The target is a Rieske (2Fe-2S) protein from Planctomycetia.

Target sequence: MSDQATNWHKLTEVANVSPDSGQEFTVGGRIVALFNVAGQFHAIDGICAHQGGPLAKGKLTDGVVTCPWHGWQFQVADGHHCLNPRICQTTFEVKVEAGVVFVRV

Starting nanobody, numbered sequentially along the chain: EVQLVESGGGLVQAGGSLRLFCAASGFTVGDANVAWLRQAPGKRREWVALIDSGGEIDYADSVKDRFTISRDNAKNTVSLQMNSLKPEDTAIYFCARYYDGDPDLWGQGTQVTVSS

Modelled complex:
Amino acid sequence: MSDQATNWHKLTEVANVSPDSGQEFTVGGRIVALFNVAGQFHAIDGICAHQGGPLAKGKLTDGVVTCPWHGWQFQVADGHHCLNPRICQTTFEVKVEAGVVFVRV
Amino acid sequence: EVQLVESGGGLVQAGGSLRLFCAASGFTVGDANVAWLRQAPGKRREWVALIDSGGEIDYADSVKDRFTISRDNAKNTVSLQMNSLKPEDTAIYFCARYYDGDPDLWGQGTQVTVSS
């Protein structure tokens, strides 16, 4: 394995995350929200920037997740708040190999 | 009594210019974070330009170098100069004040239509 410095972590199999859904993982002390947007996977900090709501449990529509606590909306591909340019969830790199989703935190 | 009122919208040919004004009452624009946002038919409302209380400015990539946001504290207004207008700039333009990261006060909007 040549990637020790990259810190790739196995999350789950592709089949376990339905399209237009999200799933929460704890990786290296971080809460990661993984979203499946029409077969493309995106990972962001799972703790909503507002007051810590669980973004992975939010409704995902057209690549936008709505935090279930106070309704803040984020584009999952880049982490940006939909209406405020100064607010951005951290994003993490994702790769899919042999039907398995990995994240780099 | 606290409100924002947009004006200056209208019909303009592609390549033209238009200046929008946002007049605030009941609070001082210089102490607030204020943005212009827009909503095209069938599309999600999107931010366009923001000026914060410290004078820092952000622009959406789609309007950068064509639009200029500015603040006039004496008139208690925020304006948006829109140059090199394109048909895709056609939208209702809204002025909004932000509080705690969210828009908490909206104007009624002003229509901008860019004809080809």
């Amino acid at each position: 394995m040549s990637d020790q410095a990259t810190n790739w972590h196995k999350l789950t199999e592709v089949a376990n995350v339905s399209p237009d859904s999200g799933q929460e993982f704890t990786v290296g002390g971080r809460i990661v929200a993984l979203f499946n947007v029409a077969g493309q996977f995106h990972a962001i900090d799972g703790i909503c920037a507002h007051q810590g709501g669980p973004l992975a449990k939010g409704k995902l529509t057209d690549g936008v997740v709505t935090c279930p606590w106070h309704g803040w909306q984020f584009q999952v591909a880049d982490g940006h708040h939909c209406l405020n340019p100064r607010i951005c969830q951290t994003t993490f790199e994702v790769k899919v190999e042999a039907g398995v989703v990995f994240v780099r935190v | 009594e606290v409100q924002l009122v947009e004006s200056g919208g209208g019909l303009v040919q592609a390549g033209g210019s238009l200046r929008l004004f946002c007049a605030a009452s009941g609070f001082t624009v210089g102490d607030a974070n204020v943005a212009w946002l827009r909503q095209a038919p069938g599309k999600r409302r999107e931010w366009v330009a923001l000026i914060d209380s410290g004078g820092e400015i952000d622009y959406a990539d789609s309007v950068k170098d064509r639009f200029t946001i500015s603040r006039d504290n004496a008139k208690n207004t925020v304006s948006l100069q829109m140059n090199s207008l394109k048909p895709e700039d056609t939208a209702i333009y809204f002025c909004a004040r932000y509080y705690d990261g969210d828009p908490d006060l909206w104007g009624q909007g002003t229509q901008v239509t860019v004809s080809s």

All structures and binding outcomes described here are predictions from modelled complexes, and none has been measured.

## Round 1: E56L/Y98W/G101A

In the starting design, the first baseline, E56 of CDR2 makes a backbone hydrogen bond with target R86. In CDR3, Y98 rests against target L83 and N84 and hydrogen-bonds to the L83 backbone, while G101 makes a backbone hydrogen bond with N84. By the model's reckoning, E56L/Y98W/G101A is a far weaker binder than the baseline. No reliable pose emerges, and the three swaps cannot be judged separately.

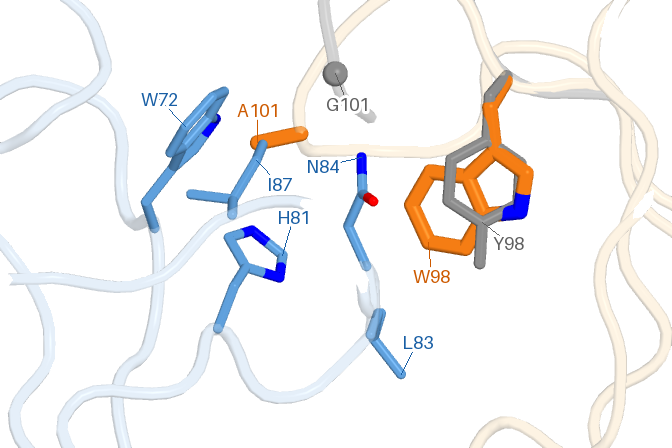
Y98W and G101A overlaid on the baseline's pose near target W72, H81, L83, N84 and I87, with old side chains gray, new ones orange and target residues blue. These views use one predicted model apiece and draw its polar contacts as dashes; the discussion ignores those that don't recur across predictions.

## Round 2: L50V/I57L/D102L

In CDR2, L50 lies against target P85 and I57 only grazes R86; in CDR3, D102 contacts and hydrogen-bonds to target W72. Built from the baseline, L50V/I57L/D102L is predicted to be much the weaker binder. Its placement is uncertain. Leucine cannot replace the aspartate's hydrogen bond, which may contribute.

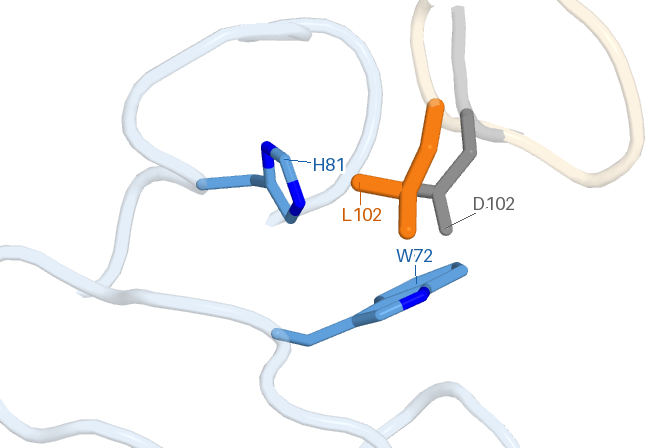
D102L beside target W72 and H81.

## Round 3: D52Q/E56W/Y98L

Binder D52, in CDR2, forms a salt bridge with target R86, which E56 also engages, and Y98 holds L83 and N84. With D52Q/E56W/Y98L, predicted affinity worsens sharply. The model settles on no pose. Removing two acids near an arginine and losing the tyrosine are both plausible costs.

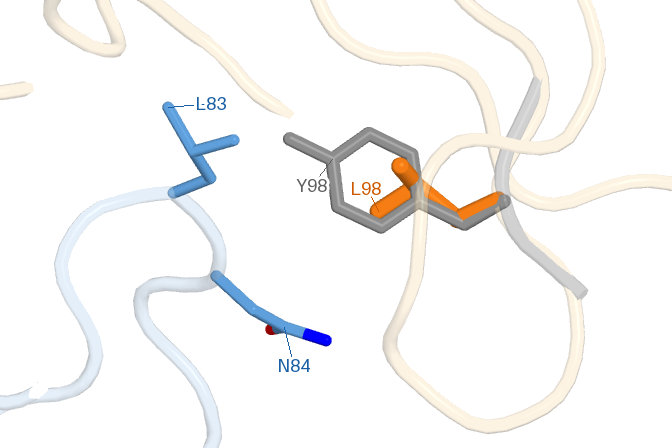
Y98L overlaid on the baseline's pose near target L83 and N84.

## Round 4: G54D/D102E

Binder G54, in CDR2, has no consistent contact with the target, whereas D102 touches and hydrogen-bonds to W72. The model rates G54D/D102E a stronger binder, and it becomes the baseline.

E102 lies against both target W72 and H81 and hydrogen-bonds to H81, and binder D100 gains a hydrogen bond to target H50. Glutamate's extra methylene probably lets the carboxylate reach the histidine while the chain stays against the tryptophan. D54 makes no lasting contact, though an indirect contribution cannot be excluded.

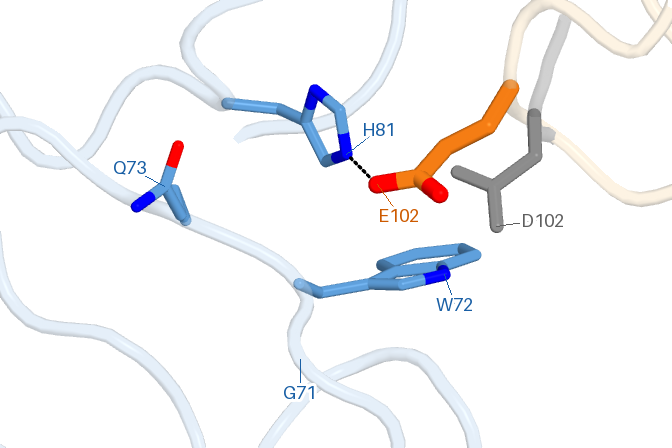
D102E among target G71, W72, Q73 and H81.

## Round 5: G101L

Binder G101 engages target N84 through the backbone alone. Made from the new baseline, G101L is the weaker binder in the prediction.

The leucine keeps that bond and adds contact with target W72 and I87. However, D100 loses its bond to target H50, and E102 loses hold of H81. A bulky side chain here seems to shift CDR3, giving up polar contacts worth more than the added packing.

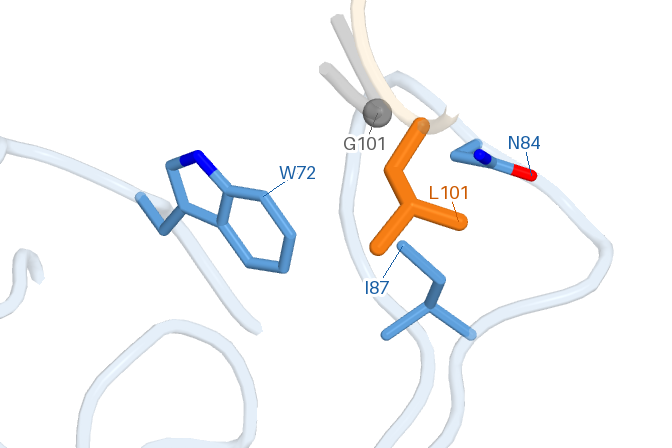
G101L with target W72, N84 and I87.

## Round 6: D52P/I57L/D100N

Binder D52 lies against target R86 and pairs with its charge, I57 brushes the same arginine, and D100 hydrogen-bonds to target H50. Modelled affinity falls steeply with D52P/I57L/D100N. No dependable pose is found. Two charges disappear and proline constrains the CDR2 backbone, any of which could matter.

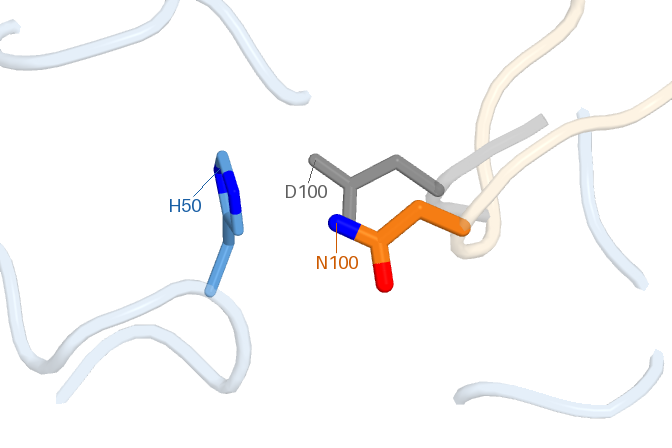
D100N beside target H50.

## Round 7: L50I/D58M/E102M

Binder L50 touches target P85; D58, in CDR2, touches P85 and R86 and salt-bridges to the latter; and E102 contacts W72 and H81, hydrogen-bonding to the histidine. By the model's reckoning, L50I/D58M/E102M binds more weakly than the baseline.

Both methionines preserve the packing but lose the polar bonds, and I50 has no stable contact. Binder E56 trades its backbone bond for a salt bridge with R86, D52 stops packing against that arginine, and D100 releases target H50. Shape alone appears a poor substitute for the acids, although no swap is isolated.

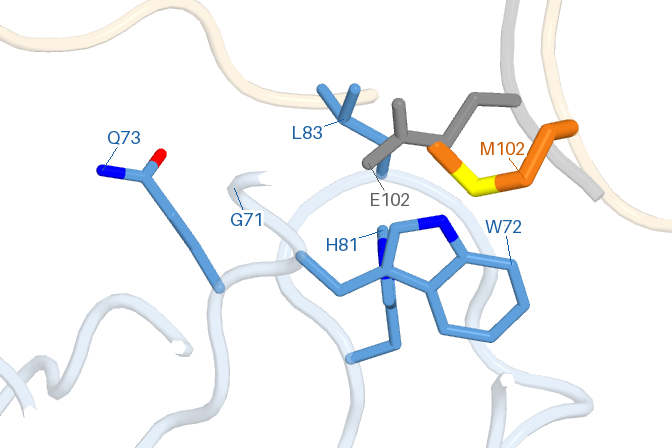
E102M among target G71, W72, Q73, H81 and L83.

## Round 8: D52Y

Binder D52 meets target R86 through both packing and a salt bridge. The D52Y variant is predicted to be the stronger binder and is carried forward.

Y52 lies against R86 and hydrogen-bonds to it. E56 exchanges its backbone bond for a salt bridge with the arginine, while D58 keeps its own salt bridge but no longer packs there. An aromatic ring suits the flat, cationic guanidinium group, and the neighbouring acids probably supply enough charge to make the aspartate dispensable.

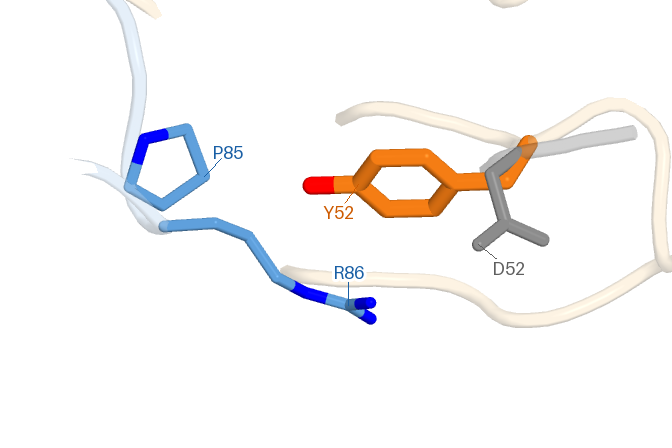
D52Y with target P85 and R86.

## Round 9: Y52F/D58E/G101Q

Binder Y52 contacts and hydrogen-bonds to target R86, D58 touches P85 and salt-bridges to R86, and G101 bonds to N84. With Y52F/D58E/G101Q, computed affinity worsens greatly.

F52 and E58 retain their packing, but neither keeps its polar link to R86. Q101 preserves the backbone bond and reaches target W72 and I87, while D100 loses target H50 and E102 no longer packs against W72. The resemblance to G101L suggests that bulk again disturbs CDR3, here alongside a looser grip on the arginine.

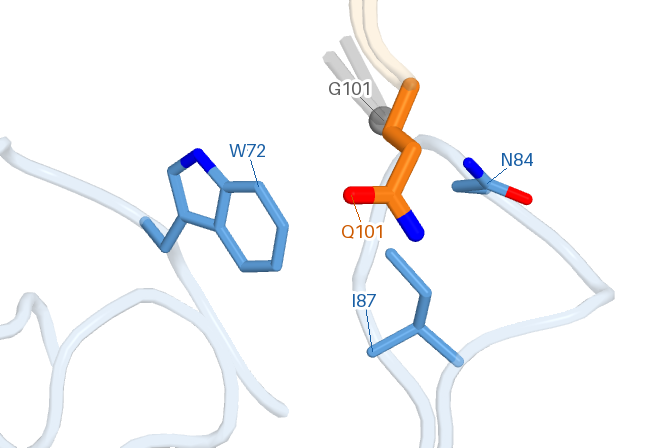
G101Q with target W72, N84 and I87.

## Round 10: Y52F

This swap removes only the hydroxyl of binder Y52, the residue that leans on and hydrogen-bonds to target R86. The model finds Y52F a far weaker binder than the baseline. It yields no trustworthy pose. A bare phenyl ring is apparently insufficient in this setting, and this swap could account for much of the previous round's loss.

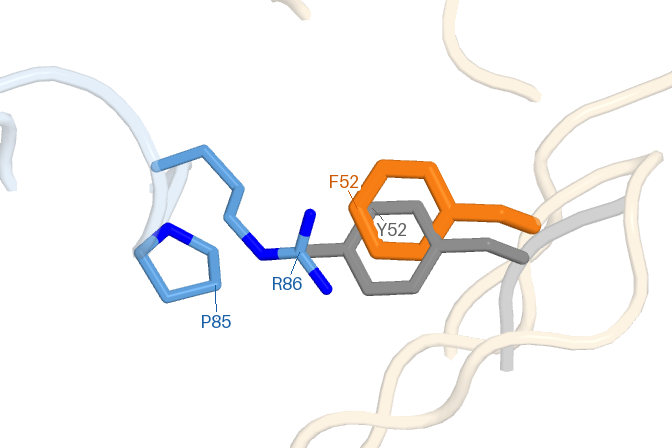
Y52F with target P85 and R86.

## Round 11: D58Y/Y98F/G101Q

Binder D58 engages target P85 and R86, Y98 hydrogen-bonds to the L83 backbone while covering L83 and N84, and G101 bonds to N84. Derived from the baseline, D58Y/Y98F/G101Q is expected to be by far the weaker binder. Its pose is unresolved. The lost charge, lost hydroxyl and added bulk in CDR3 are all candidate causes.

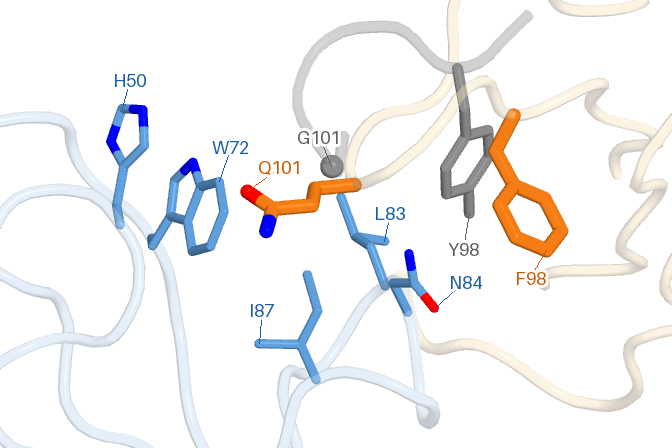
G101Q and Y98F near target H50, W72, L83, N84 and I87.

## Round 12: L50I/E56W/E102I

Binder L50 rests on target P85, E56 salt-bridges to R86, and E102 contacts W72 and H81, hydrogen-bonding to both in this baseline. Predicted affinity drops heavily with L50I/E56W/E102I. The model cannot place the variant with confidence. Replacing two bonded acids with hydrophobic residues is a likely reason.

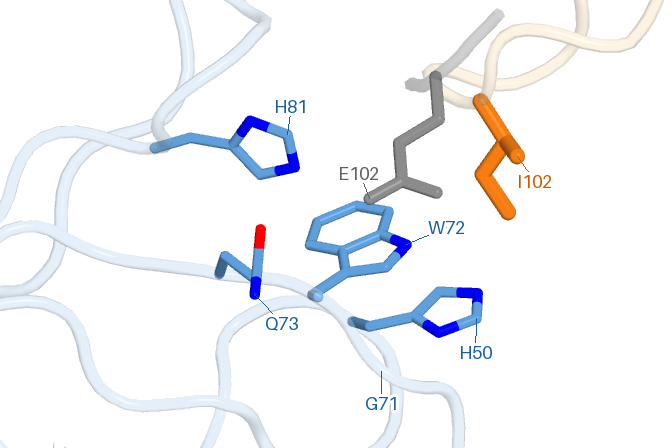
E102I overlaid on the baseline's pose near target H50, G71, W72, Q73 and H81.

## Round 13: D100S/G101T/E102K

These consecutive CDR3 residues bond to the target: D100 to H50, G101 to N84, and E102 to W72 and H81. By the model's reckoning, D100S/G101T/E102K is a much weaker binder than the baseline. No convincing pose results. The segment goes from acidic to basic and loses its flexible glycine, which probably suits the histidine and tryptophan patch poorly.

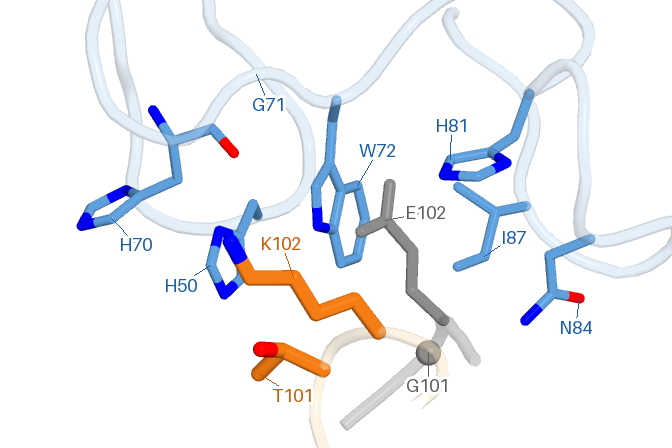
G101T and E102K overlaid on the baseline's pose near target H50, H70, G71, W72, H81, N84 and I87.

## Round 14: Y98I

Binder Y98 lies across target L83 and N84 and hydrogen-bonds to the L83 backbone. Set against the baseline, Y98I is much the weaker binder in the model. With this swap alone, the pose becomes uncertain. Isoleucine lacks both the ring and the hydroxyl, and the losses in variants carrying tryptophan, leucine or phenylalanine here are consistent with a need for both.

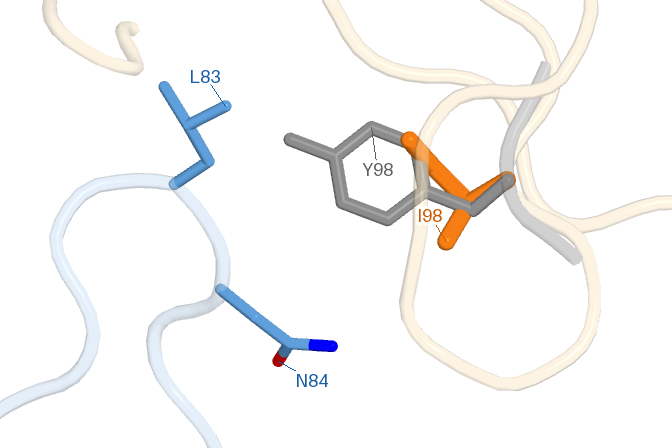
Y98I overlaid on the baseline's pose near target L83 and N84.

## Round 15: L50I

Binder L50 makes a nonpolar contact with target P85. With L50I, predicted affinity is roughly maintained, and the baseline stays unchanged. I50 touches the same proline, so either branching pattern seems acceptable. The losses in rounds 7 and 12 therefore probably stem from the accompanying swaps.

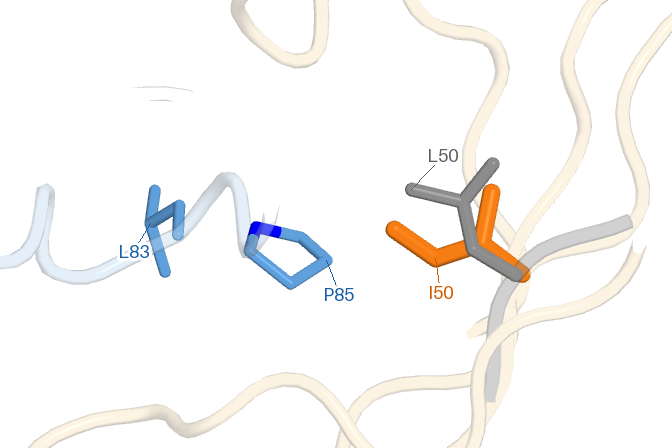
L50I with target L83 and P85.

## Round 16: P103I

Binder P103, in CDR3, sits against target L83. The model judges P103I a far weaker binder than the baseline. It offers no secure pose. Since isoleucine is also nonpolar, the proline's value may lie in the backbone shape it imposes next to E102.

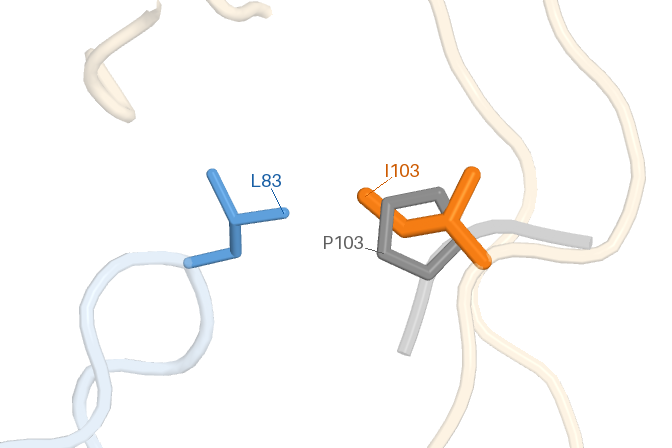
P103I overlaid on the baseline's pose near target L83.

## Round 17: L50I/Y52W/E56T

In CDR2, L50 touches target P85, Y52 contacts and hydrogen-bonds to R86, and E56 salt-bridges to R86. Built from the baseline, L50I/Y52W/E56T is predicted to be the stronger binder and replaces it.

I50 stays on P85, W52 spans target N84 and R86, and T56 hydrogen-bonds to R86. A hydroxyl at position 52 is thus not indispensable: the broader indole may compensate through extra packing, with threonine supplying a polar partner. L50I made little difference alone, which points toward the other two swaps without separating them.

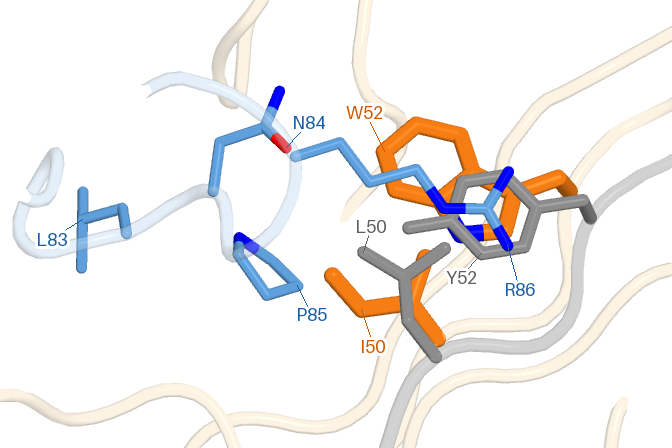
Y52W and L50I with target L83, N84, P85 and R86.

## What the target wants from a binder

The best design overall carries L50I/D52W/G54D/E56T/D102E relative to the start. It is predicted to bind far more strongly, with a confidently modelled interface.

Final sequence: EVQLVESGGGLVQAGGSLRLFCAASGFTVGDANVAWLRQAPGKRREWVAIIWSDGTIDYADSVKDRFTISRDNAKNTVSLQMNSLKPEDTAIYFCARYYDGEPDLWGQGTQVTVSS

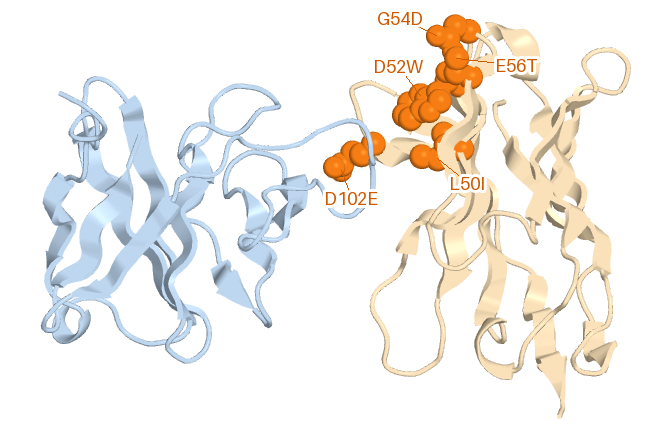
The whole final complex, with the target pale blue, the binder pale orange and side chains that differ from the start as orange spheres.

The predictions favor a binder that surrounds the target loop from L83 to R86. Around R86, they favor tyrosine or tryptophan at binder position 52, a polar partner at 56 (glutamate with the tyrosine, threonine with the tryptophan) and the D58 salt bridge. Target P85 accepts leucine or isoleucine at binder position 50. In the framework, W47 covers target L83 and P85, while R44 touches V64 and bonds to the T61 backbone; neither binder residue is varied.

In CDR3, the predictions favor Y98 and P103 against target L83, glycine at 101 for its backbone bond to N84 without added bulk, and the acids D100 and E102 facing target H50, W72 and H81. They disfavor Y52F, Y98I, G101L and P103I, each costly alone. Nonpolar replacements for the acids also fare poorly, although that evidence comes only from combined swaps. Extra packing appears worthwhile only when the target's polar groups keep suitable partners.